# Mutations in an antibody Fv modelled against a RelE/ParE family toxin

The starting design was an antibody Fv, modelled with its CDR loops against a largely acidic surface of a type II toxin-antitoxin system RelE/ParE family toxin from Actinomycetes. Structures and changes in binding all came from computation, and none was measured experimentally.

Target sequence: MSYKFTLALSALAGMQGLPGDALSALAARVADLTEEPWDAELIRPDRRDLRQTTFGGYGVVHFVVDDEAEAITITKVLWAG

Starting design: VH: QVQLQQPGAELVQPGTSVRLSCKASGYNFTRSPLHWVKQRPGQGLEWIGEIYPISDKTNYNEKFKTKATLTVDKSSSTAYMQLSSLTSEDSAVYYCTRMTQGRHPKSYWGQGTLVTVSA VL: DIQMTQSPASLSASVGETVTITCRASGNIKNWLAWYQQKQGKSPQLLVYNAKNLADGVPSRFSGSESGTQYSLKINSLQPEDFGSYYCQHLYNSPYTFGSGTKLELK

Computed backbone of the complex, before any changes:
């Protein structure tokens, strides 16, 4: 069963001005994350639920996993390209 | 069904290198980290390292950082571990393993490859 | 790096006895601790995750507990199939180290 996802305001802010290919890559990666979010790497060792992964070669996405709700919240989107 | 297929045995000479394979099926290999574990005969388990195929990022146990090199081939869903400069201390069973997390974690292990470094 | 100090290294017991195996973490691992059973010639199998939760299909005679940085695996009323080796592993951060193992042998 797939996790649900939402975008926090901080993630929406980071998405401003992204090129279309970056947005497409982000959407694809979020779809992958909803299937198994715990496979992404930790951002810091004291927060098991705070994860990050890459997208589109130049992007990093941060998210929080809520296992009880089976939901993820995208909290940050960074693009270096 | 998740499977991690490893060759059963490798007989190698000291001072050479060997590349061990782990072919994965039944899950999304590209998005899932894979771990490697060493077990010398009659001894315990040692975590060697992990690789994230999506980014090729690796994390190694410092003990193995110069001994082992982890790589993946995403097109064939195969992970590799190269062991260099082989000595008798490298004779062991080497496992690849996938560990999921969350509310219902699973632990999937290959059958292991027995590496014997001939003296 | 976080080290796992596992004891005892070996343990002899009879069918029907209750045994306890312990692991102490050198730092806080937030209960991200797994226990494994390994039978002779087989790959390890997960018994307990997150310190206290039984993996699917594991008999209820197994239980995990924690106190601070010390973690215990208890096996009530040993059965013949319980003899083998047991390992803890923390899953807090890399490197994900194992305890040294406990060999549980039939007395």
């Amino acid at each position: 069963m797939s996790y649900k996802f939402t975008l926090a305001l901080s993630a929406l802010a980071g998405m401003q001005g992204l090129p279309g290919d970056a947005l497409s890559a982000l959407a694809a990666r979020v779809a992958d994350l909803t299937e198994e979010p715990w496979d992404a790497e930790l951002i810091r060792p004291d927060r098991r639920d705070l994860r990050q992964t890459t997208f589109g070669g130049y992007g990093v996405v941060h998210f929080v996993v809520d296992d009880e709700a089976e939901a993820i919240t995208i909290t940050k989107v960074l693009w270096a390209g | 069904q998740v499977q991690l297929q490893q060759p059963g045995a490798e007989l190698v000479q000291p001072g050479t290198s060997v590349r061990l394979s782990c072919k994965a099926s039944g899950y999304n290999f590209t998005r899932s980290p894979l771990h490697w574990v060493k077990q010398r005969p009659g001894q315990g388990l040692e975590w060697i390292g992990e690789i994230y195929p999506i980014s090729d990022k690796t994390n190694y146990n410092e003990k193995f950082k110069t001994k082992a090199t982890l790589t993946v081939d995403k097109s064939s869903s195969t992970a590799y571990m190269q062991l260099s400069s082989l000595t008798s201390e490298d004779s062991a069973v080497y496992y690849c393993t996938r560990m999921t997390q969350g509310r219902h974690p699973k632990s999937y292990w290959g059958q292991g490859t027995l590496v014997t470094v001939s003296a | 790096d976080i080290q796992m100090t596992q004891s005892p290294a070996s343990l002899s017991a009879s069918v029907g006895e209750t045994v306890t195996i312990t692991c102490r973490a050198s730092g806080n691992i937030k209960n991200w601790l797994a226990w494994y059973q390994q039978k002779q010639g087989k790959s390890p199998q997960l018994l307990v995750y997150n310190a206290k939760n039984l993996a699917d299909g594991v008999p209820s005679r197994f239980s995990g507990s924690e106190s601070g940085t010390q973690y215990s695996l208890k096996i009530n009323s040993l059965q013949p199939e319980d003899f083998g080796s047991y390992y803890c592993q923390h899953l807090y951060n890399s490197p994900y180290t194992f305890g040294s193992g406990t060999k549980l042998e039939l007395k």

Residues are numbered sequentially along each chain, not by an antibody scheme. VH Ser32, Pro33 and Arg98 surrounded target Asp39, while VH Tyr52 and Lys57 lay against Glu41 in the same target loop. VH Arg31 reached target Asp32, and VH Arg103 met target Asp67 and Glu68. VH Gln101 touched target Trp38 and Arg48, and VL Trp32, Tyr92 and Asn93 covered the target loop from Pro45 to Arg48. Each round mutated the parent sequence, meaning the best design up to that point.

## Round 1: VH H104K

H104K was computed to be neutral and was not kept. Neither histidine nor lysine at this CDR-H3 position made lasting contact with the target, so the added charge apparently had no partner. Nearby, VH Gln101 moved its hydrogen bond from target Arg48 to Arg51.

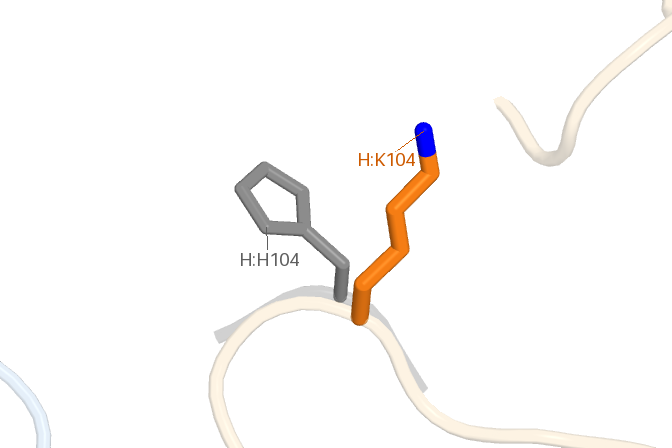
VH H104K, with the old side chain in gray and the new in orange; target residues, blue in these close-ups, are too distant to appear here. Each close-up shows one of several predicted models, with close polar atoms joined by dashes; the description keeps to bonds found in a majority of the models.

## Round 2: VH Y52L

The Y52L variant was expected to be a much weaker binder, and the parent sequence stood. Tyr52, in CDR-H2, had rested against target Glu41, and with leucine the complex could not be modelled reliably. A shorter, branched side chain may be a poor substitute for the broad face of a ring.

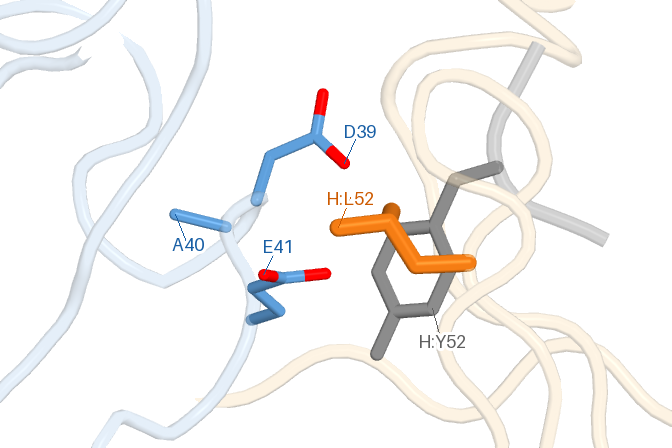
VH Y52L beside target Asp39, Ala40 and Glu41.

## Round 3: VL Y92D

Y92D, in CDR-L3, was computed to be unfavorable and was dropped. The tyrosine had lain against target Asp46 and hydrogen-bonded to its backbone, whereas the aspartate variant had no dependable binding geometry. Losing the ring and placing a negative charge near Asp46 could both have contributed.

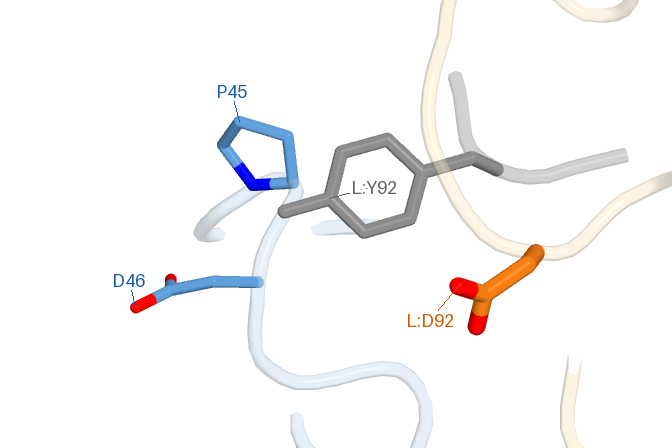
VL Y92D with target Pro45 and Asp46.

## Round 4: VH R31N

With R31N, the Fv was expected to be a stronger binder, and it became the parent sequence. Arg31, in CDR-H1, had touched target Asp32 and hydrogen-bonded to its backbone. Asparagine hydrogen-bonded to Asp32 and also settled against Arg29 in the same target helix. A short, neutral amide plausibly suits this pair of opposite charges, serving the acid without repelling the arginine. VH Tyr52 also gained contact with target Ala40, and VL Trp32 with target Trp38.

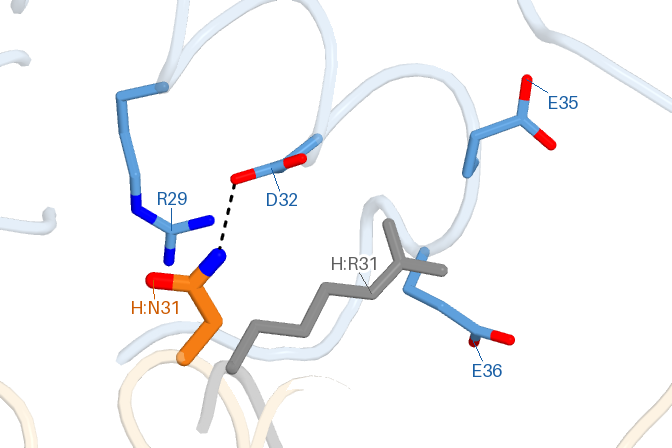
VH R31N near target Arg29, Asp32, Glu35 and Glu36.

## Round 5: VH Y52I

Y52I was computed to be highly unfavorable and was discarded. The tyrosine now spanned target Ala40 and Glu41, but the isoleucine variant could not be placed with confidence. As with leucine, hydrophobicity alone seemed insufficient.

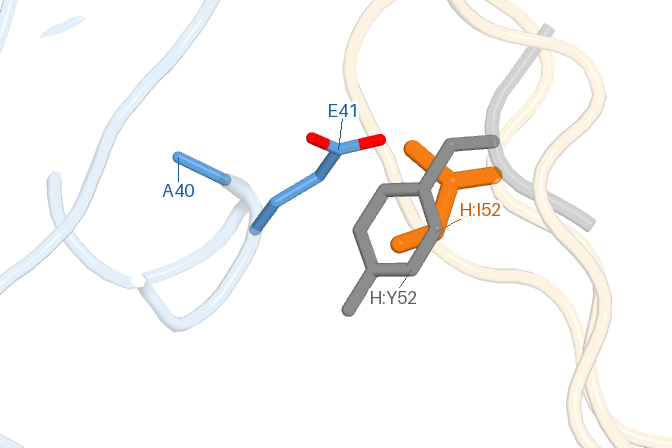
VH Y52I next to target Ala40 and Glu41.

## Round 6: VL S94P

S94P was computed to be favorable and joined R31N in the parent sequence. Neither serine nor proline touched the target consistently, so direct contacts did not explain the gain. Proline restricts the backbone and may have steadied CDR-L3. Elsewhere, VH Arg103 formed a hydrogen bond from its backbone to target Tyr3, and VH His104 reached target Met1.

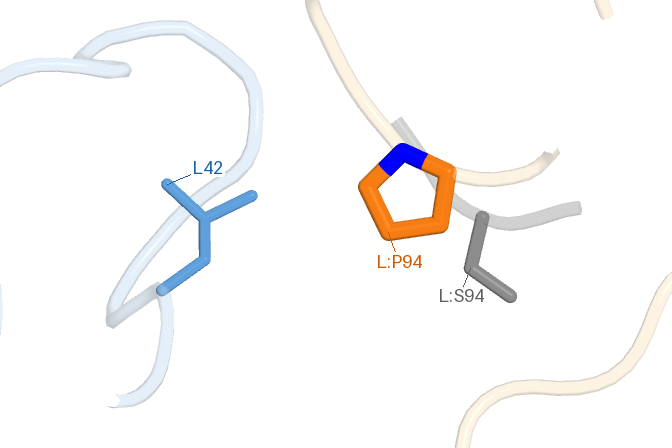
VL S94P in the vicinity of target Leu42.

## Round 7: VL N93L

A stronger binder was expected from N93L, which was also carried forward. Asn93 had by then been hydrogen-bonding to the backbone of target Pro45. Leucine gave up that bond and nestled among target Leu42, Asp46 and Arg48. Covering Leu42 and the nonpolar portions of the charged residues probably outweighed the lost polar contact. VL Pro94 now touched Leu42 as well, and VL Trp32 reached target Asp67.

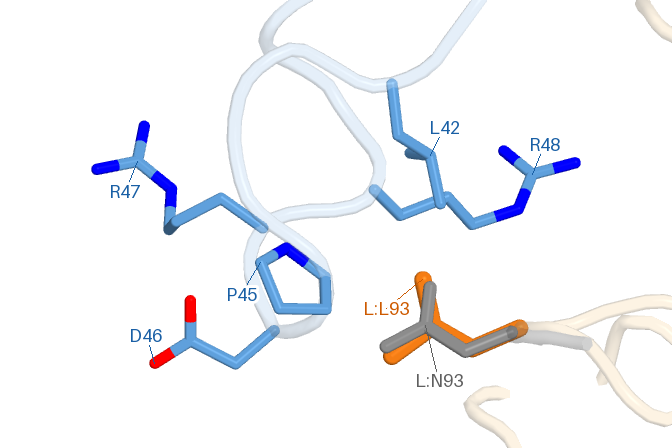
VL N93L among target Leu42, Pro45, Asp46, Arg47 and Arg48.

## Round 8: VL Y92F

Computed binding was essentially unchanged by Y92F, so tyrosine stayed. In this parent sequence, Tyr92 lay against target Arg48 and hydrogen-bonded to it through its own backbone. Phenylalanine preserved both interactions. Together with Y92D, this suggested that the ring mattered more than the hydroxyl.

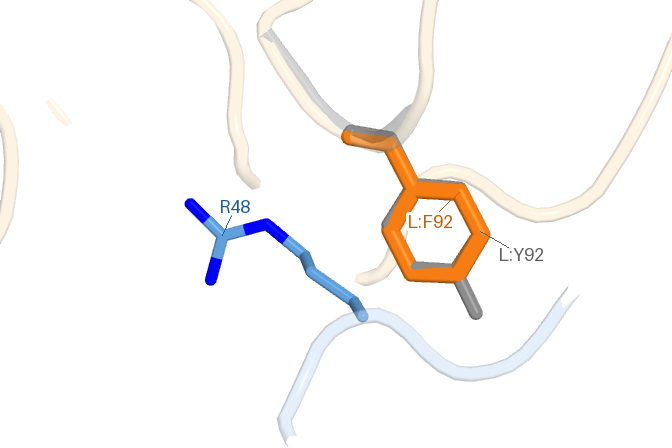
VL Y92F alongside target Arg48.

## Round 9: VL P94I

P94I was expected to give a weaker binder, and proline was retained. Isoleucine failed to maintain the contact with target Leu42. VH also lost hydrogen bonds from Ser32 to target Asp39 and from Tyr52 to the target Ala40 backbone, along with the contact between Thr100 and target Glu36. Since proline surpassed both serine and isoleucine, its backbone constraint was likely more useful than nonpolar bulk.

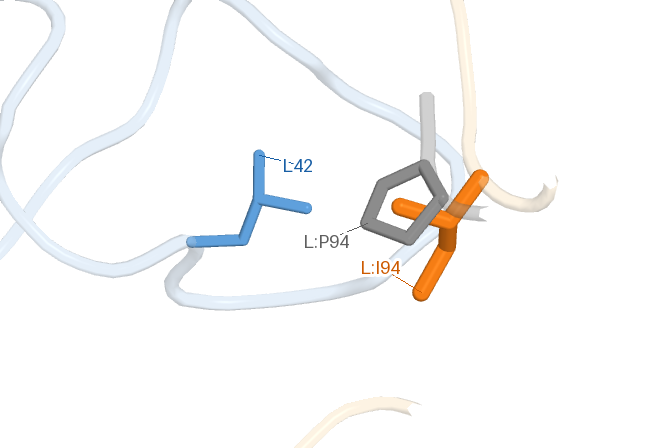
VL P94I with target Leu42.

## Round 10: VH Y52K

Lysine at position 52 was computed to be strongly unfavorable and was not adopted. Tyr52 had covered target Ala40 and Glu41 while hydrogen-bonding to the Ala40 backbone, and Y52K left no trustworthy model of the complex. A charge complementary to Glu41 apparently could not replace the ring.

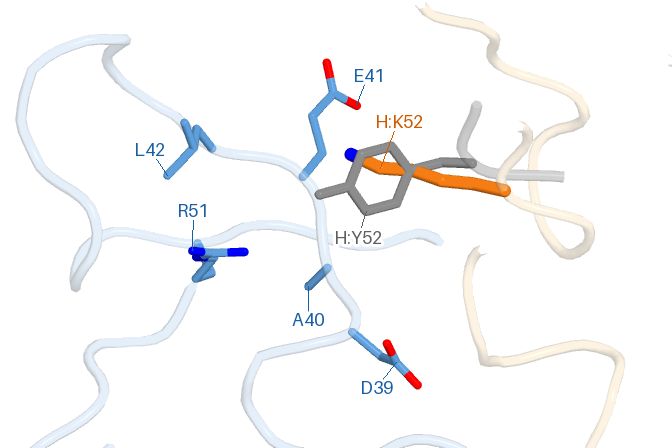
VH Y52K near target Asp39, Ala40, Glu41, Leu42 and Arg51.

## Round 11: VH S32K

S32K made little computed difference and was set aside. Ser32, in CDR-H1, had hydrogen-bonded to target Asp39, whereas lysine lay against Asp39 and formed salt bridges with it and target Asp32. However, VH Tyr52 lost its bond to target Ala40, and VH Arg103 lost contact with target Tyr3. These losses, or the cost of stripping water from charged groups, may have offset the salt bridges.

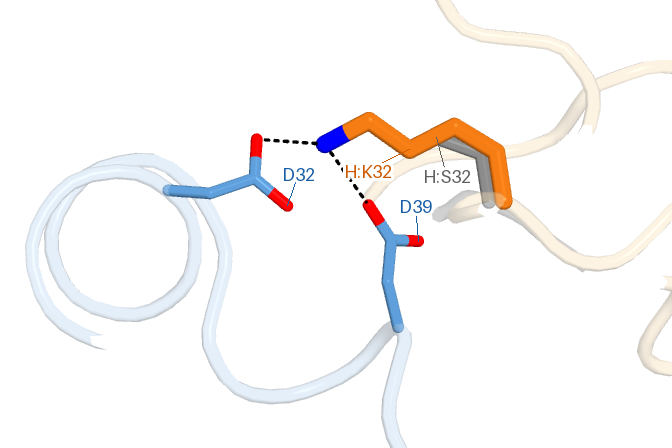
VH S32K with target Asp32 and Asp39.

## Round 12: VH S55H

The S55H variant was expected to be a weaker binder, leaving serine in place in CDR-H2. Both residues hydrogen-bonded to target Glu41. Histidine also pressed against it, and VH Arg98 gained a salt bridge to target Glu36. The contacts therefore did not account for the decline.

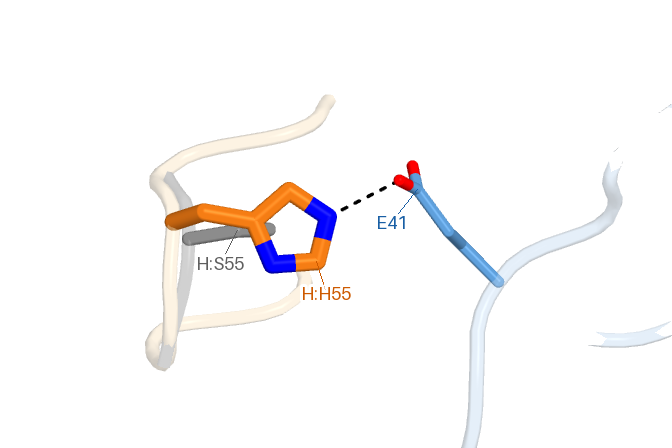
VH S55H beside target Glu41.

## Round 13: VH Y52R

Y52R was computed to be very unfavorable and was rejected. Arginine reproduced the tyrosine's contacts with target Ala40 and Glu41, including the hydrogen bond, but brought positive charge close to target Arg51. VH Arg103 also lost its bond to target Tyr3 and its packing against target Asp67. Repulsion may have contributed, although the feature shared by all the replacements at position 52 was the loss of the aromatic ring.

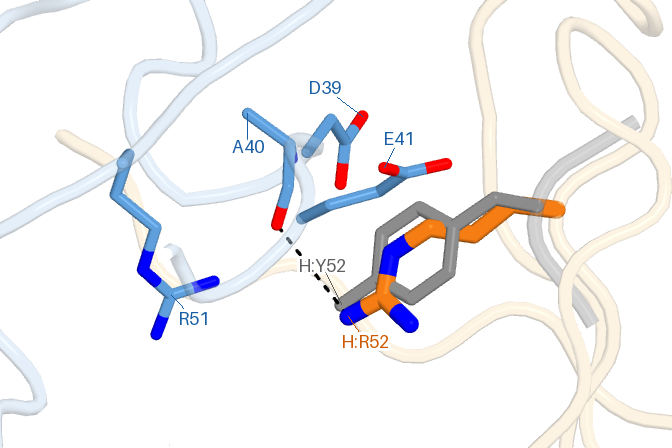
VH Y52R with target Asp39, Ala40, Glu41 and Arg51.

## Round 14: VH S32G

S32G was computed to be about neutral, and the parent sequence was kept. Glycine only grazed target Asp39, without the serine's hydrogen bond, and VH Pro33 lost contact with that residue. VH Asn31 traded its earlier contacts for a hydrogen bond from its backbone to target Arg29. As with S32K, the serine's bond appeared dispensable.

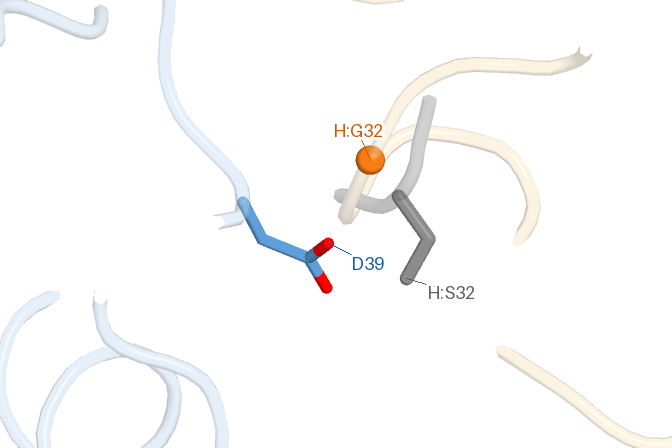
VH S32G near target Asp39.

## Round 15: VH R98M

No appreciable change was computed for R98M, which was not retained. Methionine at this CDR-H3 position lost the arginine's salt bridge to target Asp39 and made no persistent contact of its own. VH Lys106 paired with Asp39 instead, and VH Arg103 with target Asp67. These pairings may have compensated for the lost bridge and for contacts shed by VH Asn31, Tyr52 and Thr100.

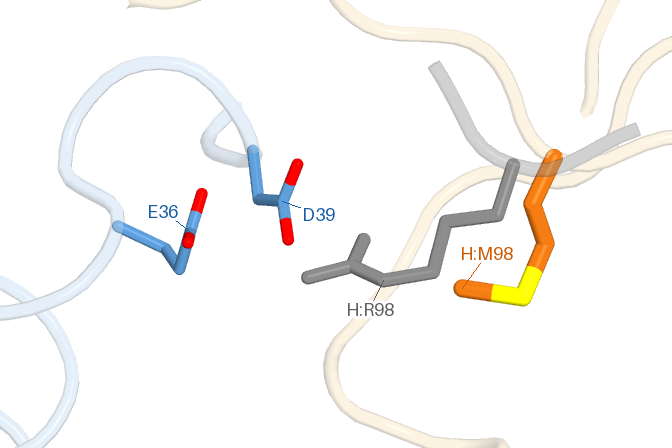
VH R98M with target Glu36 and Asp39.

## Final design and the preferences of the target

The best design combined VH R31N with VL N93L/S94P. It had a confidently modelled interface and was expected to be a much stronger binder than the starting Fv.

Final design: VH: QVQLQQPGAELVQPGTSVRLSCKASGYNFTNSPLHWVKQRPGQGLEWIGEIYPISDKTNYNEKFKTKATLTVDKSSSTAYMQLSSLTSEDSAVYYCTRMTQGRHPKSYWGQGTLVTVSA VL: DIQMTQSPASLSASVGETVTITCRASGNIKNWLAWYQQKQGKSPQLLVYNAKNLADGVPSRFSGSESGTQYSLKINSLQPEDFGSYYCQHLYLPPYTFGSGTKLELK

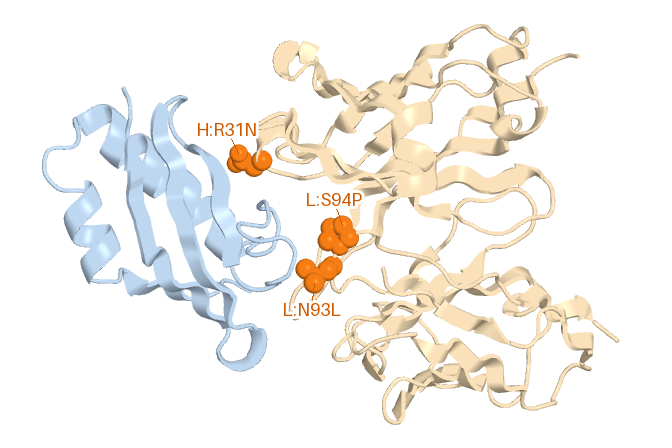
The final complex, with the target in pale blue, the Fv in pale orange and the side chains that differ from the start as orange spheres.

The predictions favored tyrosine at VH 52 against target Ala40 and Glu41, and a short, neutral amide at VH 31 beside target Arg29 and Asp32. In CDR-L3, they favored an aromatic ring at VL 92 against target Arg48, leucine at VL 93 against target Leu42, and proline at VL 94. VH Gln101, VH Arg103 and VL Trp32 also made extensive contacts but were never mutated. Target Asp39 had a basic partner whether VH 98 was arginine or methionine, and VH 32 tolerated both lysine and glycine.

The predictions argued against aliphatic or basic residues at VH 52, aspartate at VL 92, isoleucine at VL 94 and histidine at VH 55. Despite the acidic surface, none of the added positive charges improved computed binding.